The target is a bacterial DUF86 domain-containing protein.

Target sequence: MPVKDPKIYLNHILESILAIREYVSKLTEEEFFEDTEKQDAVIRRFEVIGEAIKNVSSDVRSGDLDIPWKKMAGFRDVLIHQYFNVNLAQVWDTIQKDLDGLEFAVKKLLNLL

The binder was an antibody Fv, starting from: VH: EVQLVESGGGLIQPGGSLRLSCAASGFTFSKHWMSWVRQAPGKGLEWVSVIDLDGDTNYADSVKGRFTISRDNSKNTLYLQMSSLRAEDTAVYYCARTSFRGFAYWGQGTMVTVSS VL: DIQMTQSPFTLSASVGDRVTITCRASQSTNGNVNWYQQKPGKAPKLLIYAAKRLASGVPSRFSGSESGTDFTLTISSLQPEDFATYYCQQRYGLVWTFGQGTKVEIK

Modelled complex:
């Protein structure tokens, strides 16, 4: 049963952002690189984010051109095909640099719909 | 404090067998990948084998079919069973805790000498 | 398997010199390259992980960089305690390979 409501996917993104923050909330970068369980949890949430972004229509996304939608959507493809070769430093940097902006954009889009 | 202590090295003739052990402490052993890395006298480092959390393994081509890595999580111990030993297996064998950072924690090594 | 070609094999330098050691990977490592320091009779010590990240306790004169398949370890001002052999190492998939090593000798 196809669901076309972008709110569902936008809420999946928001839920995953909050989960990622909880998973790493007490970790340094070095601790994250050593913690396989937290790595797996974070990576799976980025896969959810990427998949959800791909299911949000380009018309909905075009309202916020400053967000790296393509970068975020691309994580799913990289993580699925290259799991053991993931660039964990890029994952960590994305958590630190991009999640706040993504969260703001998603909340803004949810309010417009 | 993370500690890794290798044992079981010694002098062995070609074709012989030897089992190395690595006693781990100071961390939750079952939650970490573990590796063996060796270094022949005067030579560079060579990764030998890795074992993950589920017991899945991989080996360098140079030892495949002759060496078996294993772990006993109840004893916090990593093993390397070596068989059909050759002169080129002569090396110091290091136990290393393995992660996406590579090898941040090493033992001090145990020497294996294969000589006739 | 990914081969790591390290150069130079031996390097002589004076205290205070800027030292650069390079590794070339035979194919993409997706930034999964580490650098180790090893002193005679000791186990290796991790210096740099993920191409550019400095490990805890490592002096800031050490740095790493990457450009495509080329990786560089730089010591900005060589100190007497930096006399050692340095190894690059790739972690790609479940296969791990080291470069041949670079022995840094103090003049």
């Amino acid at each position: 049963m196809p669901v076309k409501d972008p709110k569902i996917y936008l809420n999946h993104i928001l839920e995953s952002i909050l989960a990622i923050r909880e998973y790493v909330s007490k970790l340094t970068e070095e601790e994250f690189f050593e913690d396989t369980e937290k790595q797996d949890a974070v990576i799976r949430r980025f896969e959810v984010i990427g998949e959800a972004i791909k299911n949000v229509s380009s018309d909905v996304r075009s309202g916020d051109l400053d967000i790296p939608w393509k970068k975020m959507a691309g994580f799913r493809d990289v993580l699925i095909h290259q799991y053991f070769n993931v660039n964990l430093a890029q994952v960590w940097d994305t958590i630190q640099k991009d999640l706040d902006g993504l969260e703001f954009a998603v909340k803004k889009l949810l309010n417009l719909l | 404090e993370v500690q890794l202590v290798e044992s079981g090295g010694g002098l062995i003739q070609p074709g012989g067998s030897l089992r190395l052990s690595c006693a781990a402490s100071g961390f939750t052993f079952s939650k970490h990948w573990m590796s063996w890395v060796r270094q022949a006298p005067g030579k560079g480092l060579e990764w030998v084998s890795v074992i993950d959390l589920d017991g899945d393994t991989n080996y360098a081509d140079s030892v495949k079919g002759r060496f078996t890595i294993s772990r006993d999580n109840s004893k916090n111990t990593l093993y390397l069973q070596m068989s059909s030993l050759r002169a080129e297996d002569t090396a110091v064998y290091y136990c290393a805790r393995t992660s996406f950072r590579g090898f941040a924690y090493w033992g001090q090594g145990t020497m294996v000498t294969v000589s006739s | 398997d990914i081969q790591m070609t390290q150069s130079p094999f031996t390097l002589s330098a004076s205290v205070g010199d800027r030292v650069t050691i390079t590794c070339r990977a035979s194919q993409s490592t997706n930034g999964n390259v580490n650098w180790y320091q090893q002193k005679p009779g000791k186990a290796p010590k991790l210096l740099i992980y993920a191409a550019k990240r400095l490990a805890s306790g490592v002096p800031s004169r050490f740095s790493g960089s990457e450009s495509g398949t080329d990786f560089t370890l730089t010591i900005s001002s060589l100190q007497p305690e930096d006399f050692a052999t340095y190894y690059c190492q790739q972690r790609y998939g479940l296969v791990w390979t080291f470069g041949q090593g670079t022995k840094v000798e103090i003049k």

The site comprises a helical stretch of the target containing E29, E30, F33 and E34, the loop from F84 to N87, and the following helix, which carries L88, A89 and D93. Binder residues are marked VH or VL and numbered sequentially along each chain. All structures and binding outcomes here were computed, and none was measured. Each design was made from the best one so far, called the parent.

## Design 1: VH W33Y, VL A55L

VH W33 grazed target F84, and VL A55 grazed target E30. All told, the variant with tyrosine and leucine there was predicted to bind more weakly than the parent. It gave no reliable pose, so contacts could not explain the loss.

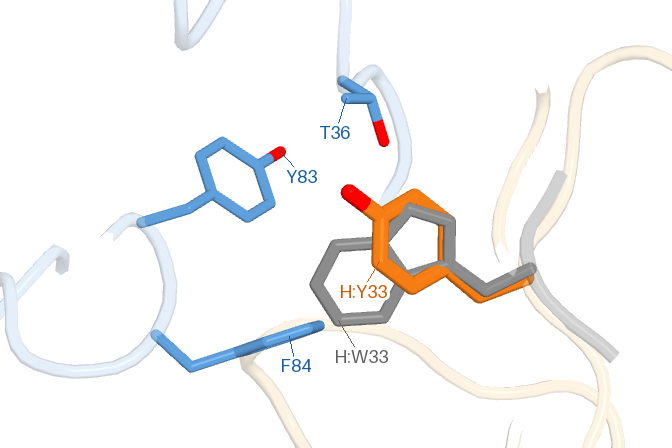
VH W33Y near target T36, Y83 and F84, with the old side chain gray, the new one orange and target residues blue. Throughout, dashed lines are the polar contacts of just the one model drawn; only those that persist from model to model count as bonds in the text.

## Design 2: VH W33Y, VH R101L

VH W33 skimmed target F84, while VH R101 lay against target E30, F33 and E34, forming salt bridges with both glutamates. Introducing these replacements improved predicted binding, and this design became the parent.

VH Y33 packed against target F84, VH L101 kept the arginine's packing partners, and VL Y49 gained packing and a hydrogen bond with target E29. Nonpolar contact around target F33 may have mattered more than the salt bridges, though neither replacement was tested alone.

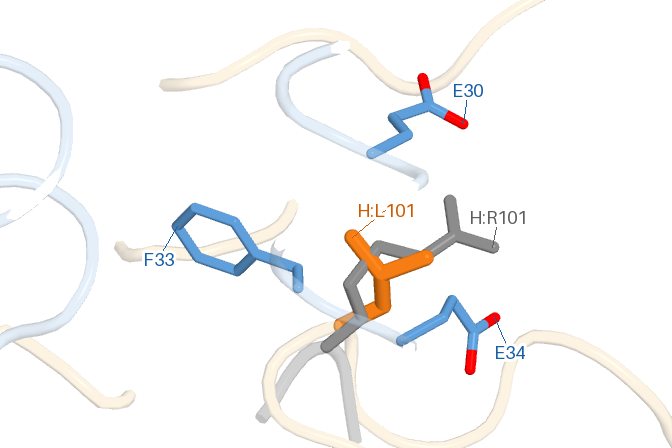
VH R101L beside target E30, F33 and E34.

## Design 3: VH Y33W, VL N32L

VH Y33 rested on target F84, and VL N32 hydrogen-bonded to the backbone of target N85. The pair seemed to diminish predicted affinity greatly. No dependable pose emerged, but leucine's side chain cannot make that hydrogen bond, and tryptophan may have fitted less well.

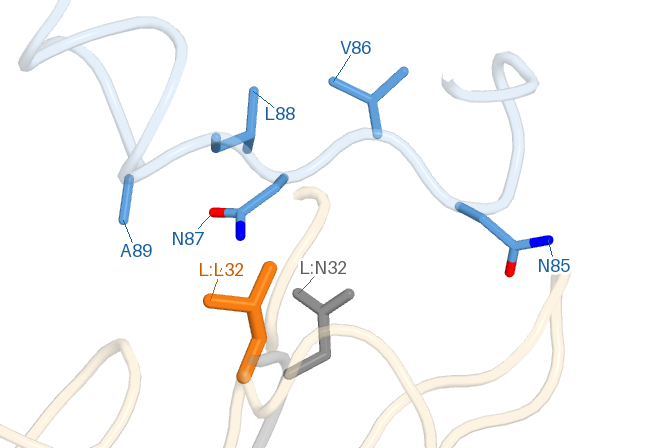
VL N32L near target residues N85 to A89.

## Design 4: VH L101R, VL W96T

VH L101 contacted target E30, F33 and E34, and VL W96 packed against target F84. When both were replaced, the model showed looser binding. Arginine restored the salt bridges, but VL T96 made no lasting contact and VL Y49 stopped packing against target E29. The regained charge pairs apparently could not offset the lost aromatic packing.

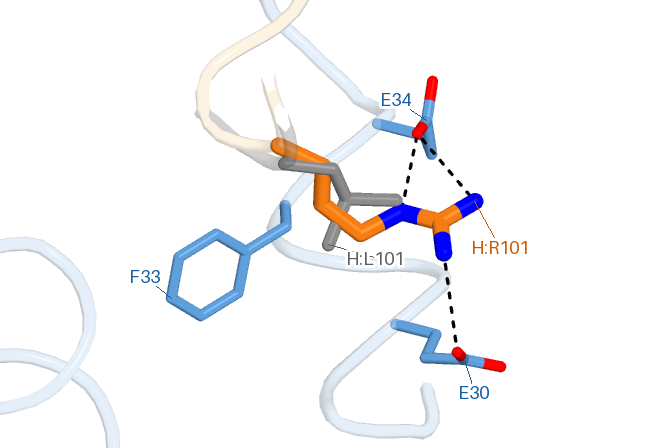
VH L101R beside target E30, F33 and E34.

## Design 5: VH K31D, VH L101R

VH K31 brushed target T36 and E37, while VH L101 covered target E30, F33 and E34. With aspartate and arginine in place, the binder was predicted to fall far short of the parent. Its pose was uncertain, so repulsion between VH D31 and target E37 is only a possible cause.

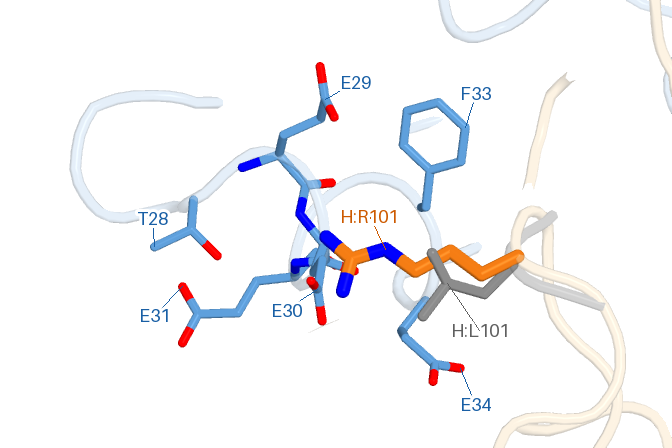
VH L101R laid onto the parent's pose, near target E29, E30, F33 and E34.

## Design 6: VH S99A, VH L101P

VH S99 packed against and hydrogen-bonded to target E34, which VH L101 also touched. This variant was predicted to bind far less tightly than the parent, and could not be placed confidently. Alanine lacks the bonding hydroxyl, and proline may have distorted the CDR-H3 loop.

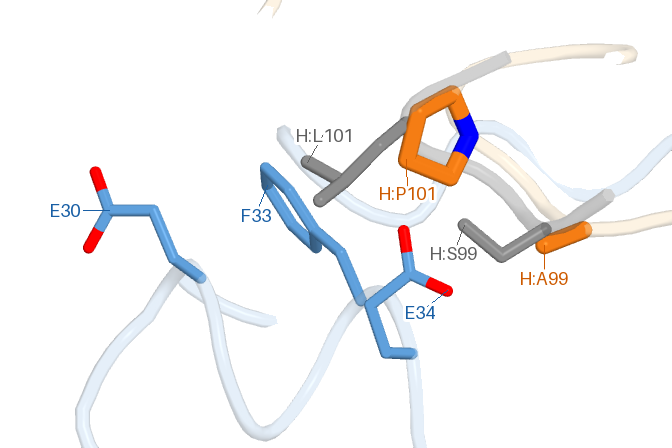
VH L101P and VH S99A near target E30, F33 and E34.

## Design 7: VH S99Y, VL Y92L

VH S99 bonded to target E34, and VL Y92 leaned on target N85. Overall, the variant was expected to bind much more weakly. No trustworthy pose was found. Tyrosine may have crowded the serine's space, or leucine may have been a poor substitute for a flat ring.

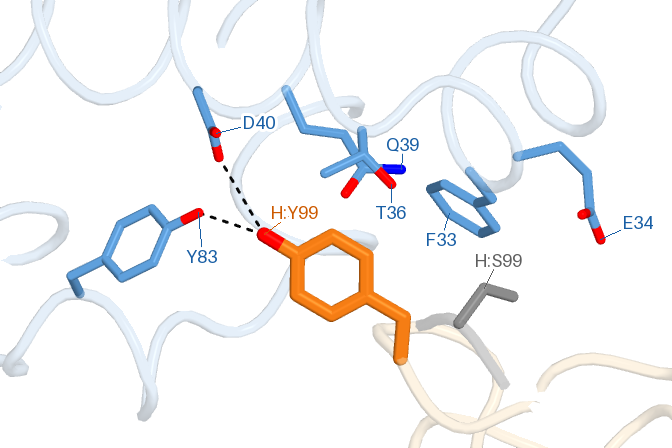
VH S99Y near target F33, E34, T36, Q39, D40 and Y83.

## Design 8: VH S99G, VL R91L

VH S99 engaged target E34, while VL R91 packed against target F84 and hydrogen-bonded to its backbone. Introducing glycine and leucine brought a steep decline in computed binding. The pose was unresolved, but both replacements removed hydrogen-bonding side chains, and glycine may also have loosened its loop.

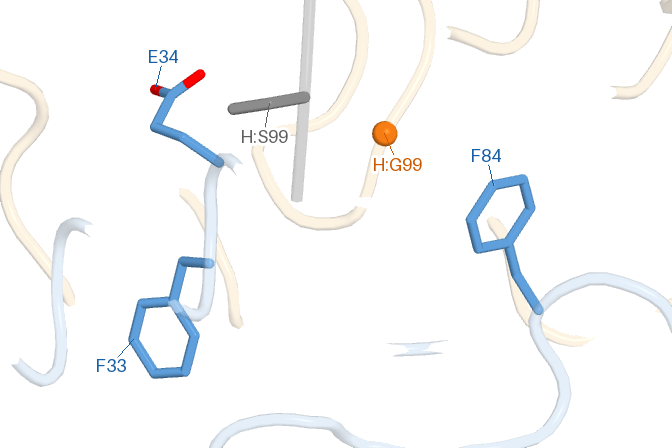
VH S99G near target F33, E34 and F84.

## Design 9: VH H32N, VL S56N

VH H32 lightly touched target E34, and the backbone of VL S56 hydrogen-bonded to target E30. The two asparagines appeared to reduce modelled affinity. Both contacts persisted, leaving the decline unexplained.

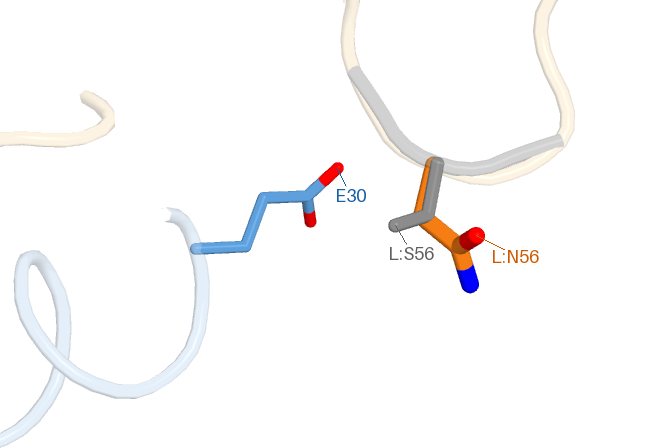
VL S56N beside target E30, with the old binder laid onto the new pose.

## Design 10: VL A55K, VL R91K

VL A55 only just reached target E30, whereas VL R91 held target F84 through packing and a backbone hydrogen bond. With both lysines in place, the binder was predicted to outbind the parent, and it became the new parent.

VL K55 packed against target E30 and formed a salt bridge with it, while VL K91 merely brushed target F84 and N85. The new charge pair plausibly outweighed the reduced loop contact, although the two effects were not separated.

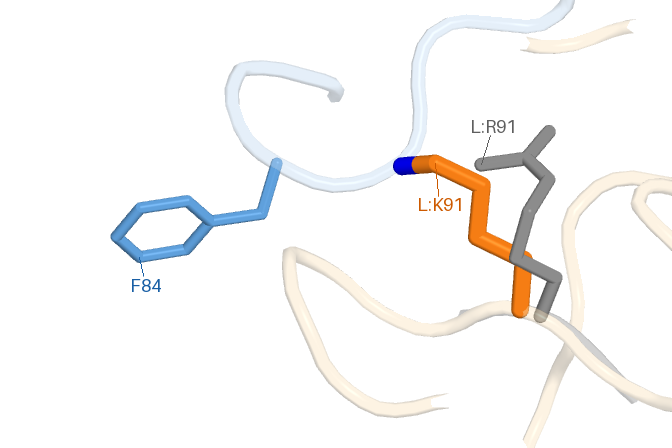
VL R91K beside target F84.

## Design 11: VL Y49H, VL R53H

The framework residue VL Y49 covered target E29, E30 and F33 and hydrogen-bonded to E29. VL R53 packed against target E29 and A89 and formed salt bridges with E29 and D93. The double-histidine variant bound far less tightly in the prediction.

VL H49 kept only target F33 and VL H53 only target A89, while other contacts rearranged. Histidine, shorter and mostly neutral, probably lacked the reach and charge for these acidic residues.

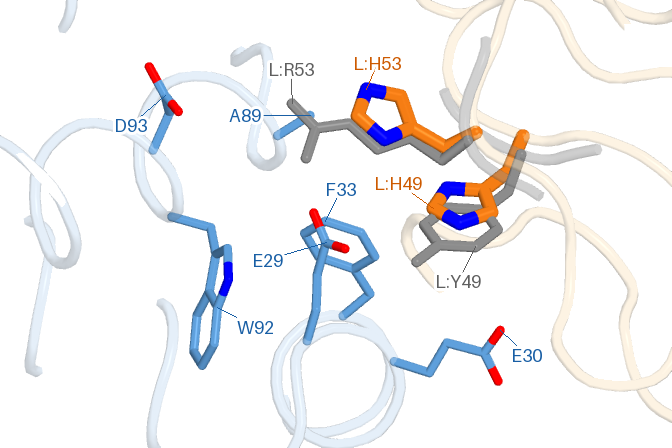
VL R53H and VL Y49H near target E29, E30, F33, A89, W92 and D93.

## Design 12: VH S99D, VH L101R

VH S99 sat against target E34, and VH L101 against target E30, F33 and E34. Taken together, the replacements were predicted to weaken binding greatly. No reliable pose resulted, though an aspartate beside target E34 would probably be repelled.

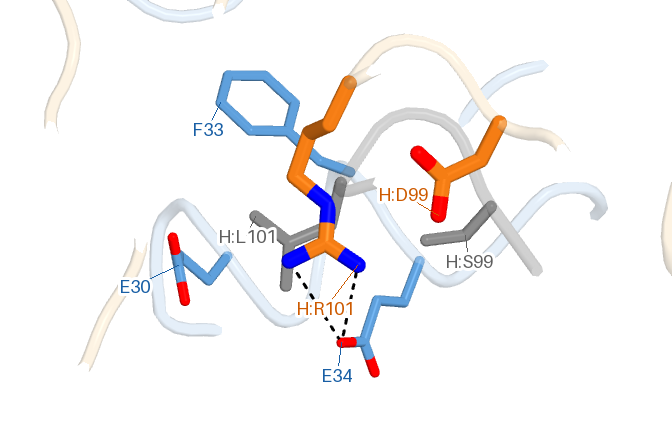
VH L101R and VH S99D near target E30, F33 and E34.

## Design 13: VH L101K, VL N32R

VH L101 lay on target E30, F33 and E34, and VL N32 now only skimmed target N85 and V86. Introducing two positive side chains produced a large drop in predicted binding. There was no dependable structure to explain it, but added positive charge was evidently not enough, even against an acidic site.

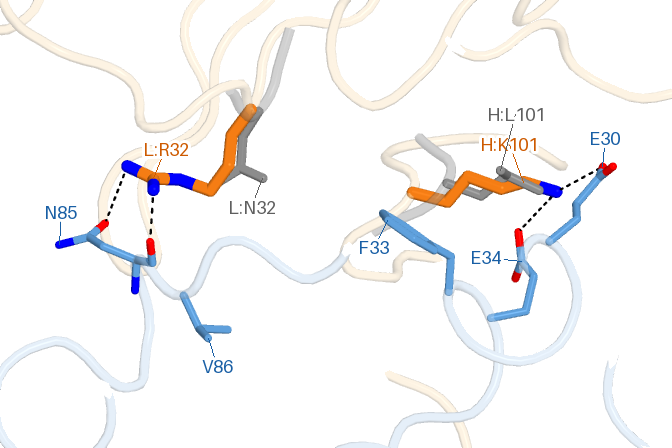
VH L101K and VL N32R near target E30, F33, E34, N85 and V86.

## Design 14: VH L101F, VL N30S

VH L101 spanned target E30, F33 and E34, and VL N30 hydrogen-bonded to the backbone of target N85. Once they were replaced, modelled binding was much looser.

VH F101 packed against target F33 alone. VL S30 met target N87 instead of N85, through packing and a backbone hydrogen bond, and VH Y33 gained contact with target T36. The bulkier ring may have shifted the fit, or the lost N85 bond may have mattered.

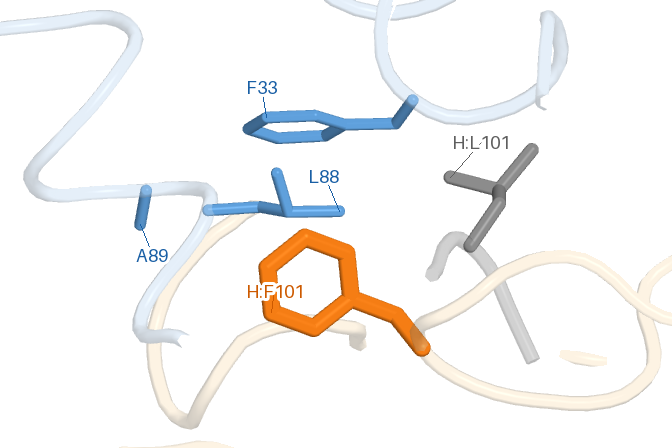
VH L101F near target F33, L88 and A89, with the old binder laid onto the new pose.

## Design 15: VL N32Q, VL K55H

VL N32 grazed target N85 and V86, and VL K55 formed a salt bridge with target E30. These replacements seemed to lower computed affinity. VL Q32 gained a hydrogen bond to the backbone of target N85, but VL H55 offered target E30 only a hydrogen bond, and VL S56 lost one to it. Weaker pairing with that glutamate was the likely cost.

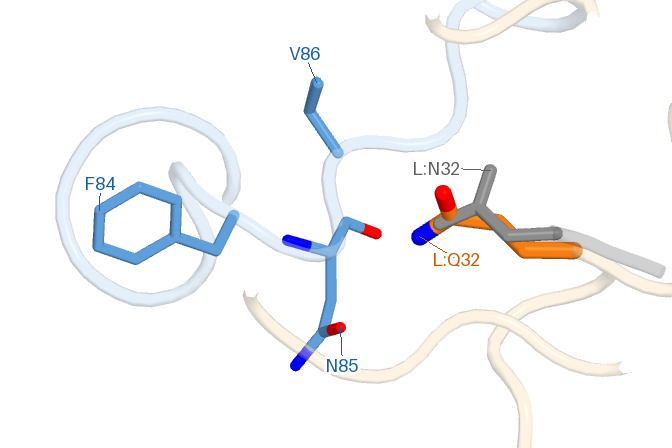
VL N32Q beside target F84, N85 and V86.

## Design 16: VH A104N, VL R53P

VH A104 brushed target E34, while VL R53 bridged target E29 and D93 and rested on A89. With asparagine and proline in place, the binder was predicted to underperform the parent by a wide margin.

VH N104 gained a hydrogen bond to target E34, and VH S99 one to the backbone of target F33. However, VL P53 scarcely reached target E29, and VL Y49 lost its hydrogen bond there. As in design 11, losing the arginine's salt bridges probably hurt.

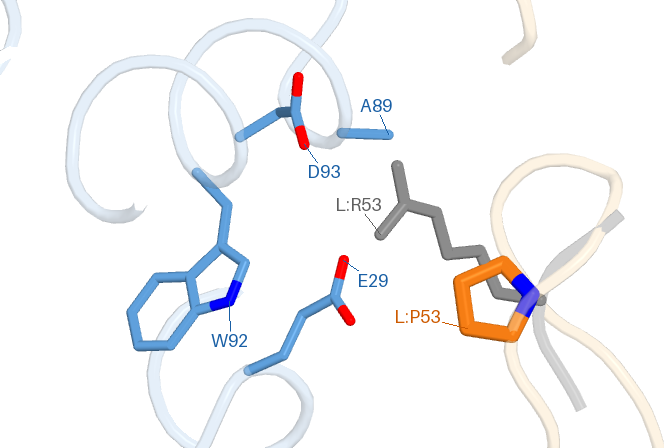
VL R53P near target E29, A89, W92 and D93.

## The best design and its lessons

Design 10 was the best overall, carrying VH W33Y, VH R101L, VL A55K and VL R91K. It was predicted to bind far better than the start, with moderate confidence in its modelled interface.

Final sequence: VH: EVQLVESGGGLIQPGGSLRLSCAASGFTFSKHYMSWVRQAPGKGLEWVSVIDLDGDTNYADSVKGRFTISRDNSKNTLYLQMSSLRAEDTAVYYCARTSFLGFAYWGQGTMVTVSS VL: DIQMTQSPFTLSASVGDRVTITCRASQSTNGNVNWYQQKPGKAPKLLIYAAKRLKSGVPSRFSGSESGTDFTLTISSLQPEDFATYYCQQKYGLVWTFGQGTKVEIK

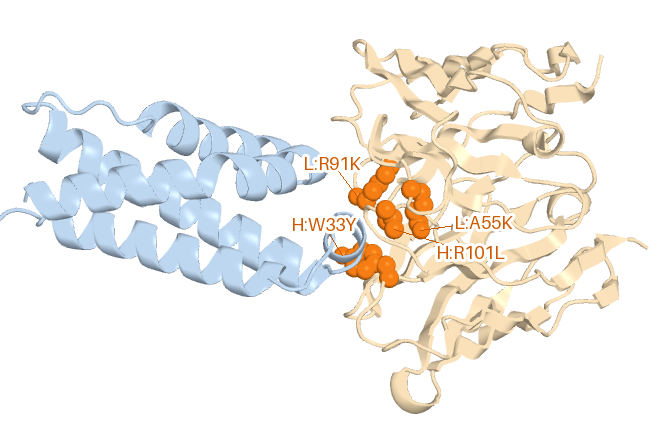
The final complex, with the target pale blue, the binder pale orange and side chains that differ from the start as orange spheres.

The predictions favor nonpolar packing around target F33, ringed by well-placed positive charges. VH F100, VH L101, VL Y49 and VL A50 supplied the packing. VH R97 paired with target E34, VL K55 with target E30, and VL R53 with target E29 and D93. At the target's loop, the predictions favor hydrogen bonds to N85 from VL N30 and the VL G93 backbone, with aromatic side chains at VH 33, VL 92 and VL 96.

Because replacements came in pairs, preferences at single positions remain inferences. They point to a small polar serine at VH 99, and to leucine at VH 101 over charged, aromatic or proline residues. They argue against placing aspartates near the target's glutamates, changing VL N32, or shortening VL Y49, R53 or K55.